The site on this tRNA-binding protein from Acetobacteraceae poses a mixed chemical problem. Nonpolar side chains lie beside polar and positively charged loops, so a binder has to cover greasy surface while giving partners to the polar groups it buries. Every structure and binding effect described here is computed, and none is measured.

Target sequence: MEPDSGQPAFSTASDALDIRVGTVTQARLDAGVTQMWIDFGPQFGIRRTATKLSKRYKADQLIGSQVCAVVNPRPQVTSFNQVLALGMPDRSGEVVLIRPDQRVPDGGKLF

Starting binder, a 63-residue miniprotein: MEKDYPLGYGMGLRVKVREVDGRNVYTIQLFYSKDPNDIVQELETDDENFVKALAAFIKEAFQ

A model of the two together, with the target as the first chain:
Amino acid sequence: MEPDSGQPAFSTASDALDIRVGTVTQARLDAGVTQMWIDFGPQFGIRRTATKLSKRYKADQLIGSQVCAVVNPRPQVTSFNQVLALGMPDRSGEVVLIRPDQRVPDGGKLF
Amino acid sequence: MEKDYPLGYGMGLRVKVREVDGRNVYTIQLFYSKDPNDIVQELETDDENFVKALAAFIKEAFQ
Repeated sequence: MEPDSGQPAFSTASDALDIRVGTVTQARLDAGVTQMWIDFGPQFGIRRTATKLSKRYKADQLIGSQVCAVVNPRPQVTSFNQVLALGMPDRSGEVVLIRPDQRVPDGGKLF
Repeated sequence: MEKDYPLGYGMGLRVKVREVDGRNVYTIQLFYSKDPNDIVQELETDDENFVKALAAFIKEAFQ
């Protein structure tokens, strides 16, 4: 069966992107950049990313929290960023993370 | 090759491509427009379809 090509009421971007929830297990603030190591469960393991986030985020607040991220299917060997954390700018242009509103299993895929 | 897409909210999206050993390697960057070297996030991959999908996803999110 061919892919649904009807009206764009439902985007198919999620079919092309692998977006999952993971728990931040380590965070470092380095020169205005927040580095995060994120556990996506036993199937996907720990993945890392670096993002400039709102100044409100402290490393100890991030550890233990869950975030949503796009998985990089083929990261280059030397690249730090194995995922891209989902965020949006606030009114000041600072990036705020997208999180589940309740705790969910690590590695869960957004639909 | 390099192309910038303005997003609003003081941000831009950049897609860069370079050739490495006969294959294309893509870099997607989200940056602050006031200083285009101020990189908020980036990814690097050789998966062209992923790059196209991610760029489209980000551009739609800022519309």

Each round mutates the reference, the best binder so far, and is compared with it.

## Round 1

Introduced together, p.Asp38Glu, p.Gln41Glu, p.Phe50Trp and p.Phe57Ile are a large predicted setback for binding. The variant has no reliable pose, so only the old contacts can be read. Binder Asp38 forms a salt bridge with target Lys52, Gln41 hydrogen-bonds to target Thr51 and the Ala85 backbone, and both helix phenylalanines cover target Leu17. Glutamate cannot donate hydrogen bonds as glutamine does, which may contribute.

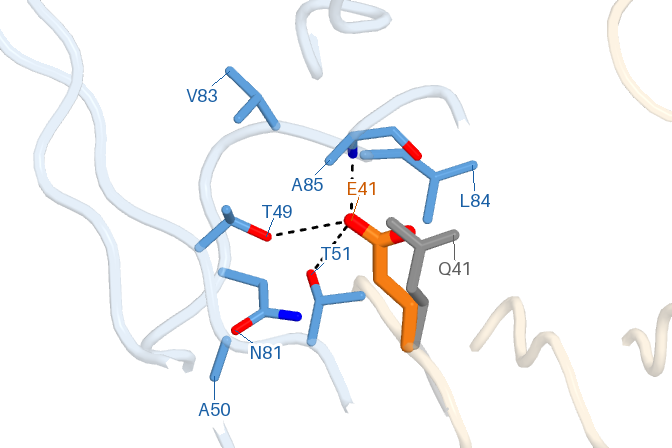
Binder p.Gln41Glu near target Thr51, Leu84 and Ala85, with the old side chain gray, the new one orange and target residues blue. Here and below, any dashes link polar atoms that lie close in one sampled model; a bond that most other predictions lack is treated as absent in the text.

## Round 2

The predicted affinity conferred by p.Glu44Ser, p.Phe57Leu and p.Phe62Ser trails that of the reference. Binder Ser44 keeps the strand's backbone hydrogen bonds. Leu57, however, reaches only target Ala13, where phenylalanine also covers Leu17, Ile19 and Leu86, and Ser62 lets go of target Pro89. Lost nonpolar cover is the likely cost.

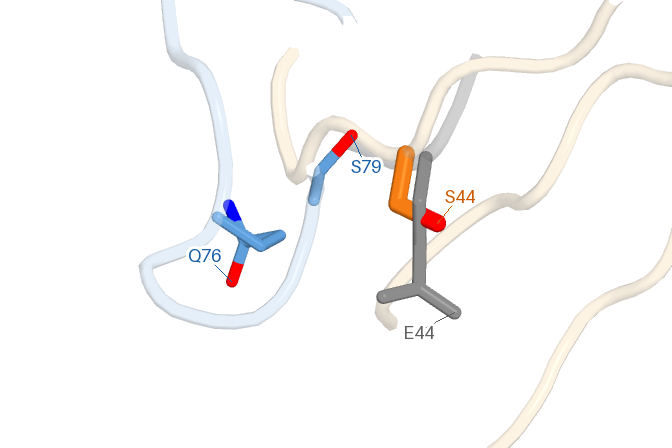
Binder p.Glu44Ser beside target Gln76 and Ser79.

## Round 3

The variant with p.Arg23Phe, p.Ile39Met, p.Gln41Met and p.Leu43Phe loses much of its predicted affinity. No trustworthy pose emerges. Nonpolar side chains cannot reproduce the hydrogen bonds from binder Arg23 to target Gln76 or from Gln41 to target Thr51. Phenylalanine may also fit poorly where binder Leu43 nestles among target Asn72, Asn81, Val83 and Leu84.

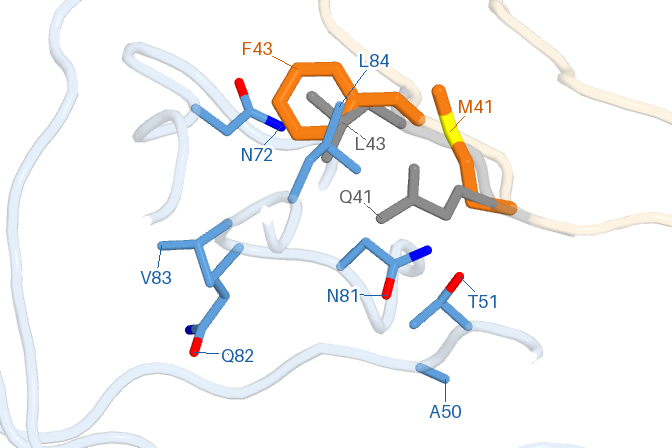
Binder p.Leu43Phe and p.Gln41Met near target Thr51, Asn72, Val83 and Leu84.

## Round 4

Following p.Asp38Pro, p.Asp46Phe and p.Phe57Pro, the complex shows severely impaired binding in the model. Its arrangement is uncertain, but the variant lacks both aspartates that pair with target Lys52 and Arg74. Proline at binder position 57 also removes a well-packed ring and probably disrupts the helix.

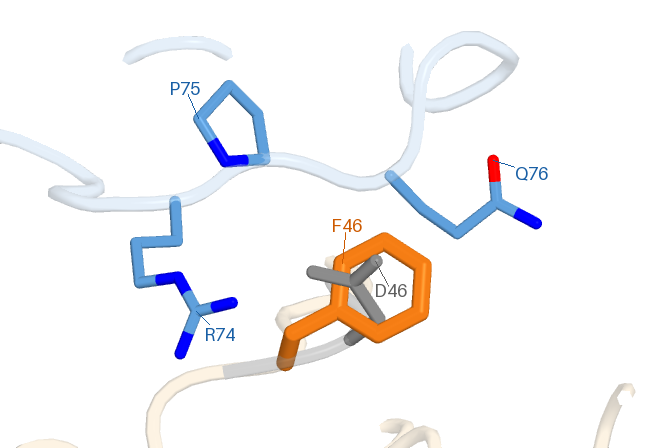
Binder p.Asp46Phe beside target Arg74, Pro75 and Gln76.

## Round 5

Here p.Gln41Arg, p.Leu43Phe, p.Leu54Phe and p.Glu60Phe render the binder far less sticky toward the target, by prediction. Binder Arg41 loses the hydrogen bond to target Thr51, and Phe43 retains only target Leu84 of leucine's partners. Binder Phe54 trades target Leu17 and Val70 for Leu84, while position 60 stays out of contact. Larger side chains seem to fit less well here.

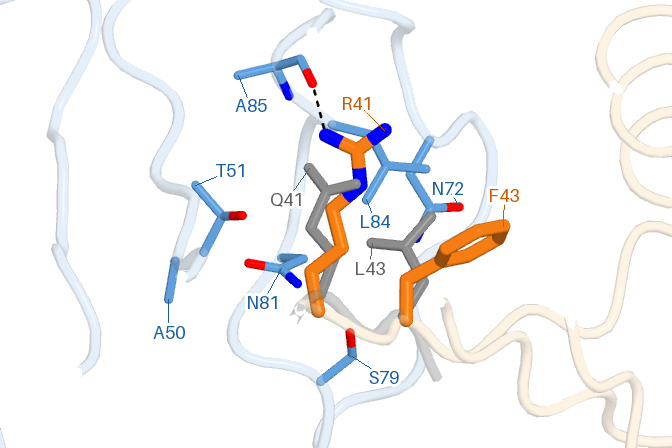
Binder p.Gln41Arg and p.Leu43Phe near target Thr51, Asn72, Leu84 and Ala85.

## Round 6

With p.Glu42His, p.Glu44Arg and p.Leu54Tyr, computed binding is about level with the reference, which stays in place. Binder His42 and Arg44 keep backbone hydrogen bonds to target Asn81 and Gln76, respectively. Such bonds need no particular side chain, which may explain why even a charge reversal is tolerated. Binder Tyr54 rests on target Leu17 and Leu84, so a ring can be accommodated there.

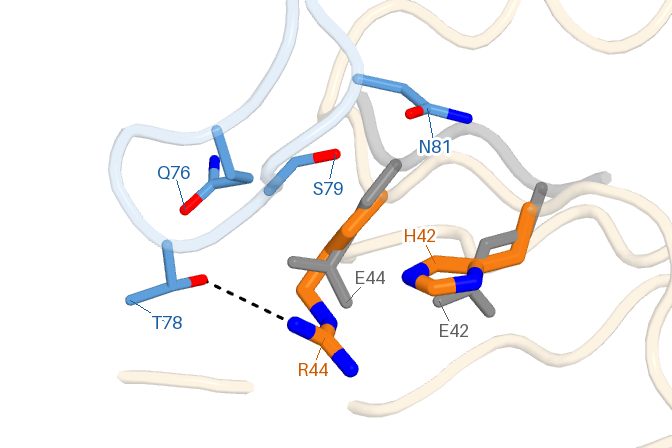
Binder p.Glu44Arg and p.Glu42His beside target Gln76, Thr78, Ser79 and Asn81.

## Round 7

The combination of p.Asp38Glu, p.Phe50His and p.Phe57Ile is a major setback for predicted binding, with no dependable pose. Binder Phe50 normally spans target Leu17, Val70, Asn72 and Pro73, a largely nonpolar patch that histidine may cover poorly. The other two mutations also appear in round 1 and could equally be responsible.

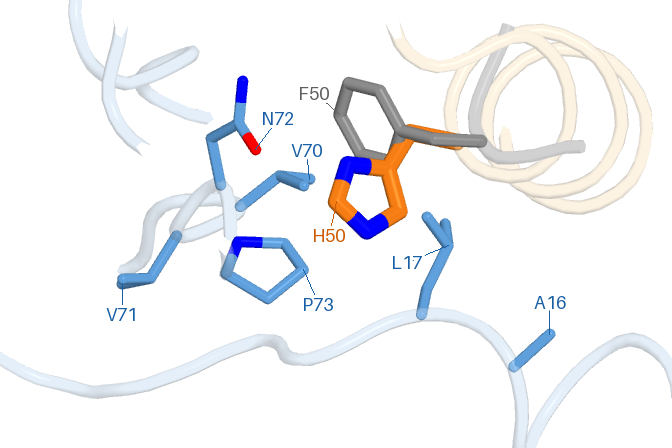
Binder p.Phe50His near target Leu17, Val70, Asn72 and Pro73.

## Round 8

The expected affinity with p.Val25Ile, p.Val51Phe, p.Ala53Asp and p.Lys59Leu roughly equals that of the reference, and none is adopted. Binder Ile25 lies against target Gln76 as valine does, Asp53 shifts from target Leu17 to Ala16, and positions 51 and 59 make no lasting contact. Binder Gln41 loses its hydrogen bond to target Thr51, so that bond alone appears dispensable.

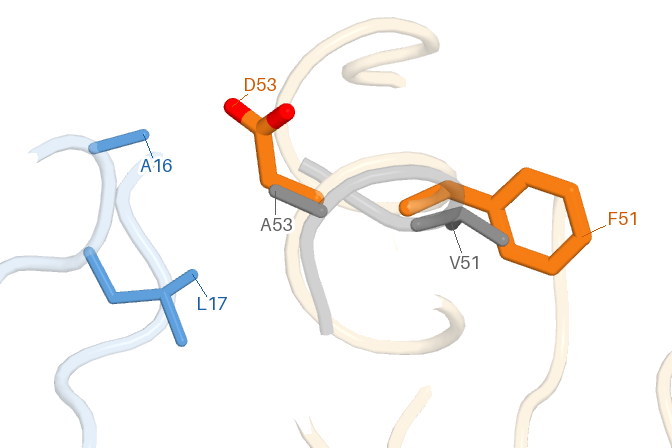
Binder p.Ala53Asp and p.Val51Phe, with target Ala16 and Leu17.

## Round 9

The variant with p.Glu2Ile, p.Gly8Asn, p.Val25Ile and p.Phe62Leu gains predicted affinity and becomes the reference, carrying all these mutations forward. Binder Leu62 preserves the nonpolar contact with target Pro89, Ile25 still meets target Gln76, and positions 2 and 8 have no steady partner. Binder Leu43 actually loses touch with target Asn81 and Val83. The contacts do not explain the gain.

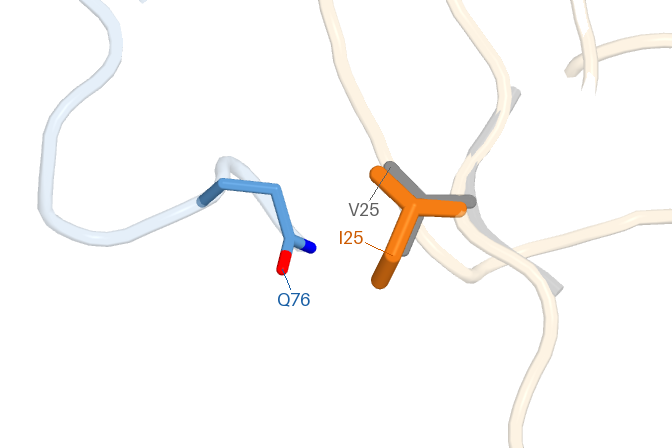
Binder p.Val25Ile beside target Gln76.

## Round 10

After p.Ile25Lys, p.Asp46Met, p.Phe50His and p.Ala53Met, modelled binding is greatly impaired. Binder Met46 cannot form the salt bridge with target Arg74, and His50 holds only target Pro73, giving up Leu17, Val70, Val71 and Asn72. Binder Lys25 still touches target Gln76, although Arg23 loses its bond to it. The added contact of Met53 with target Ala16 apparently cannot compensate.

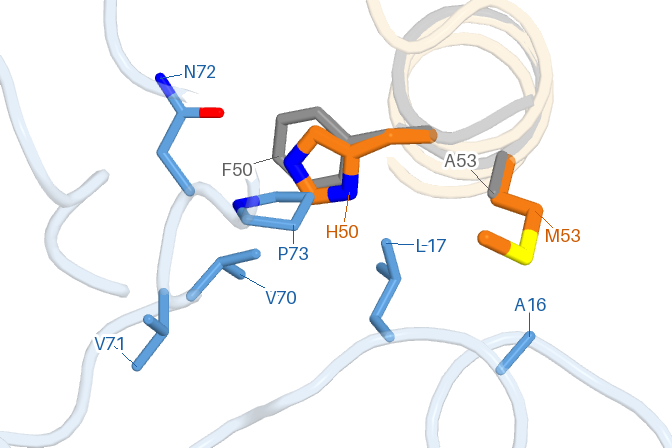
Binder p.Phe50His and p.Ala53Met near target Ala16, Leu17, Val70 and Pro73.

## Round 11

Together, p.Leu43Phe, p.Glu44Asn and p.Leu62Asp are predicted to make the binder much less sticky. Binder Phe43 keeps its partners this time and adds target Val83. Asn44, though, loses target Gln76 and Ser79, and charged Asp62 leaves target Pro89. A loosened strand and an exposed proline could both contribute.

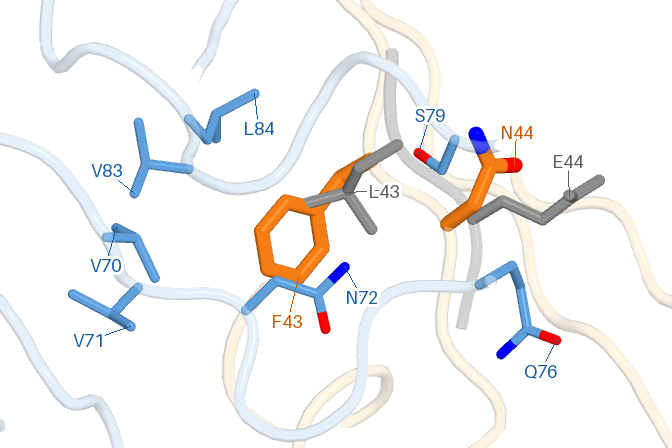
Binder p.Glu44Asn and p.Leu43Phe near target Asn72, Gln76, Ser79 and Leu84.

## Round 12

With p.Arg18Glu, p.Ile28Val and p.Asn49Asp, computed binding is up on the reference, and this variant replaces it. None of these binder positions contacts the target steadily, before or after. The added negative charge might suit a site bearing target Lys52 and Arg74, or the fold might benefit, but the contacts offer no explanation.

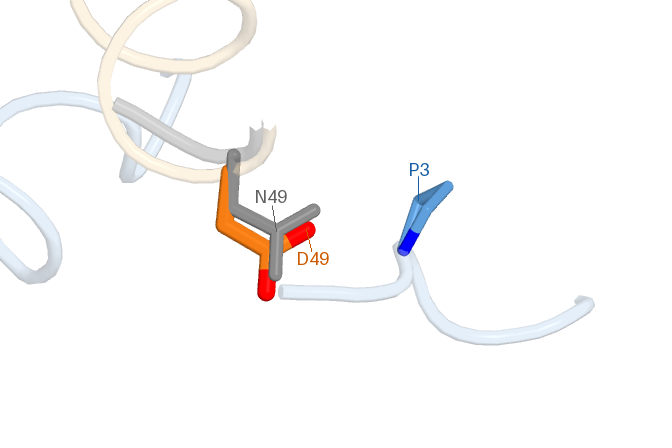
Binder p.Asn49Asp, with target Pro3.

## Round 13

Introduced as a set, p.Ile39Gln, p.Leu43Phe, p.Glu44Arg and p.Asp46Glu are a severe predicted setback. Binder Glu46 keeps the salt bridge to target Arg74, Arg44 maintains backbone bonding, and position 39 still only grazes target Lys52. Binder Phe43 loses target Asn72, and Leu54 loses target Leu84. Every variant with Phe43 so far fares badly, which makes it a suspect, though it is never tested alone.

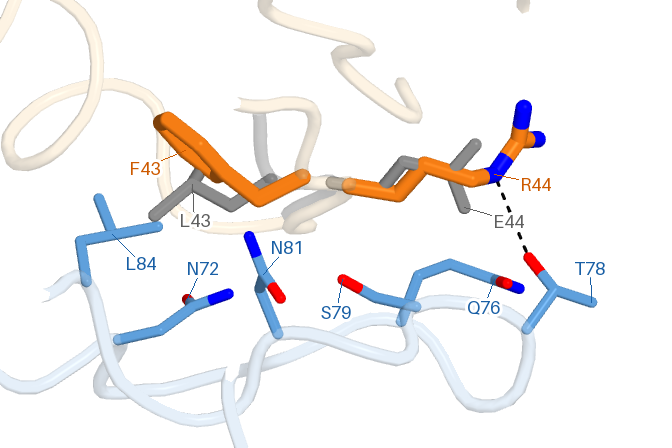
Binder p.Glu44Arg and p.Leu43Phe near target Asn72, Gln76, Ser79 and Leu84.

## Round 14

The modelled affinity conferred by p.Gln41Ser, p.Glu42Asp, p.Glu44Ile and p.Phe50Leu falls far short of the reference. Binder Ser41 seems too short for glutamine's bonds to target Thr51 and Ala85, and Leu50 retains only target Asn72. Binder Asp42 adds a hydrogen bond to target Asn81, while Ile44 loses one to target Ser79. Shrinking the side chains at 41 and 50 is a plausible cause.

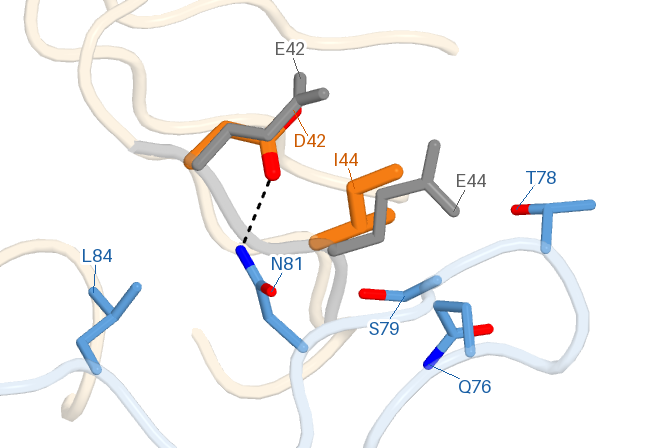
Binder p.Glu44Ile and p.Glu42Asp beside target Gln76, Ser79 and Asn81.

## Round 15

The variant with p.Arg23Glu, p.Glu42Ile and p.Leu62Ala loses predicted affinity by a wide margin. Binder Ile42 keeps its backbone bond to target Asn81, but Glu23 no longer engages target Gln76. Binder Ala62 fails to reach target Pro89, and Phe57 slips off target Leu86, as also happens alongside Asp62. Position 62 may therefore help seat the end of the helix.

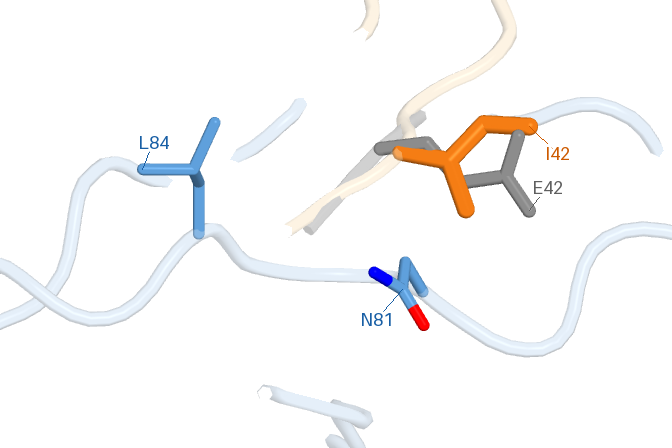
Binder p.Glu42Ile near target Asn81 and Leu84.

## Round 16

Following p.Tyr9Leu, p.Ile39Tyr and p.Thr45His, the complex is predicted to bind far more weakly. Binder Leu9 still meets target Pro89, and Tyr39 only brushes target Lys52. Binder His45 exchanges threonine's hydrogen bond to the target Arg74 backbone for contacts with target Asn72 and Pro73, while binder Asp47 loses its packing on that loop. The bulkier histidine may disturb the fit there.

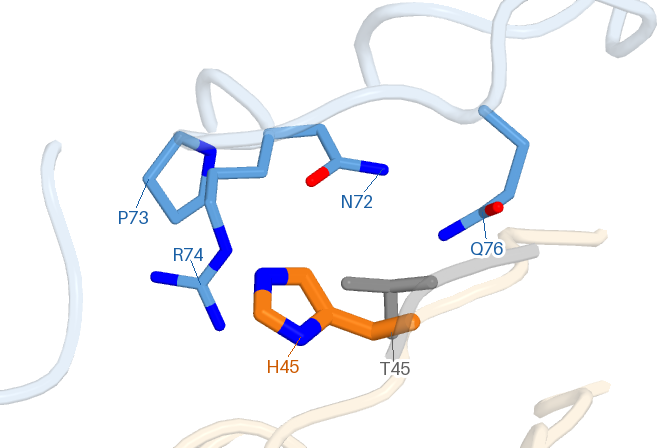
Binder p.Thr45His beside target Asn72, Pro73, Arg74 and Gln76.

## The final binder

The best design is the round 12 variant, which also carries the round 9 mutations. It has a confidently modelled interface and is predicted to bind far better than the start.

Final sequence: MIKDYPLNYGMGLRVKVEEVDGRNIYTVQLFYSKDPNDIVQELETDDEDFVKALAAFIKEALQ

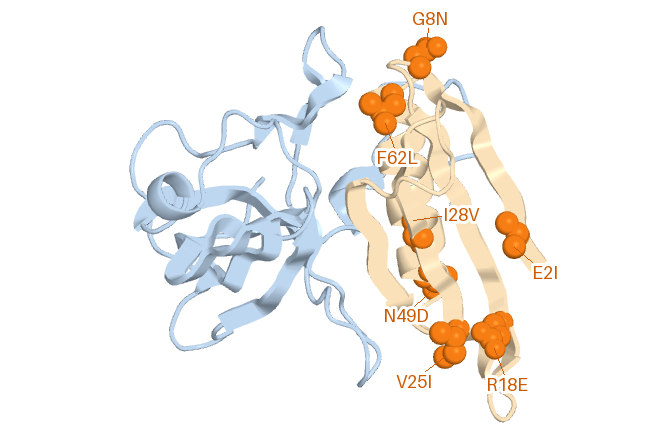
The final complex, with the target pale blue, the binder pale orange and side chains that differ from the start as orange spheres.

## What this target wants

Mutations always come in groups here, so preferences at single positions are inferences. The predictions favor a binder strand, residues 40 to 45, that hydrogen-bonds to target Lys52, Asn81, Asn72 and Arg74. Along it they favor glutamine at 41, leucine at 43 and threonine at 45, while 42 and 44 tolerate some variation. Binder Asp38 and Asp46 complement target Lys52 and Arg74, and Arg23 bonds to target Gln76.

On the binder helix, the predictions favor phenylalanines at 50 and 57 and leucine or tyrosine at 54, covering the nonpolar surface around target Leu17. Leucine or phenylalanine at 62 covers target Pro89. They argue against replacing the rings at 50 and 57, putting a ring at 43, using a small or charged residue at 62, or removing the flanking aspartates. The predicted gains come with conservative or noncontacting mutations that leave these anchors in place.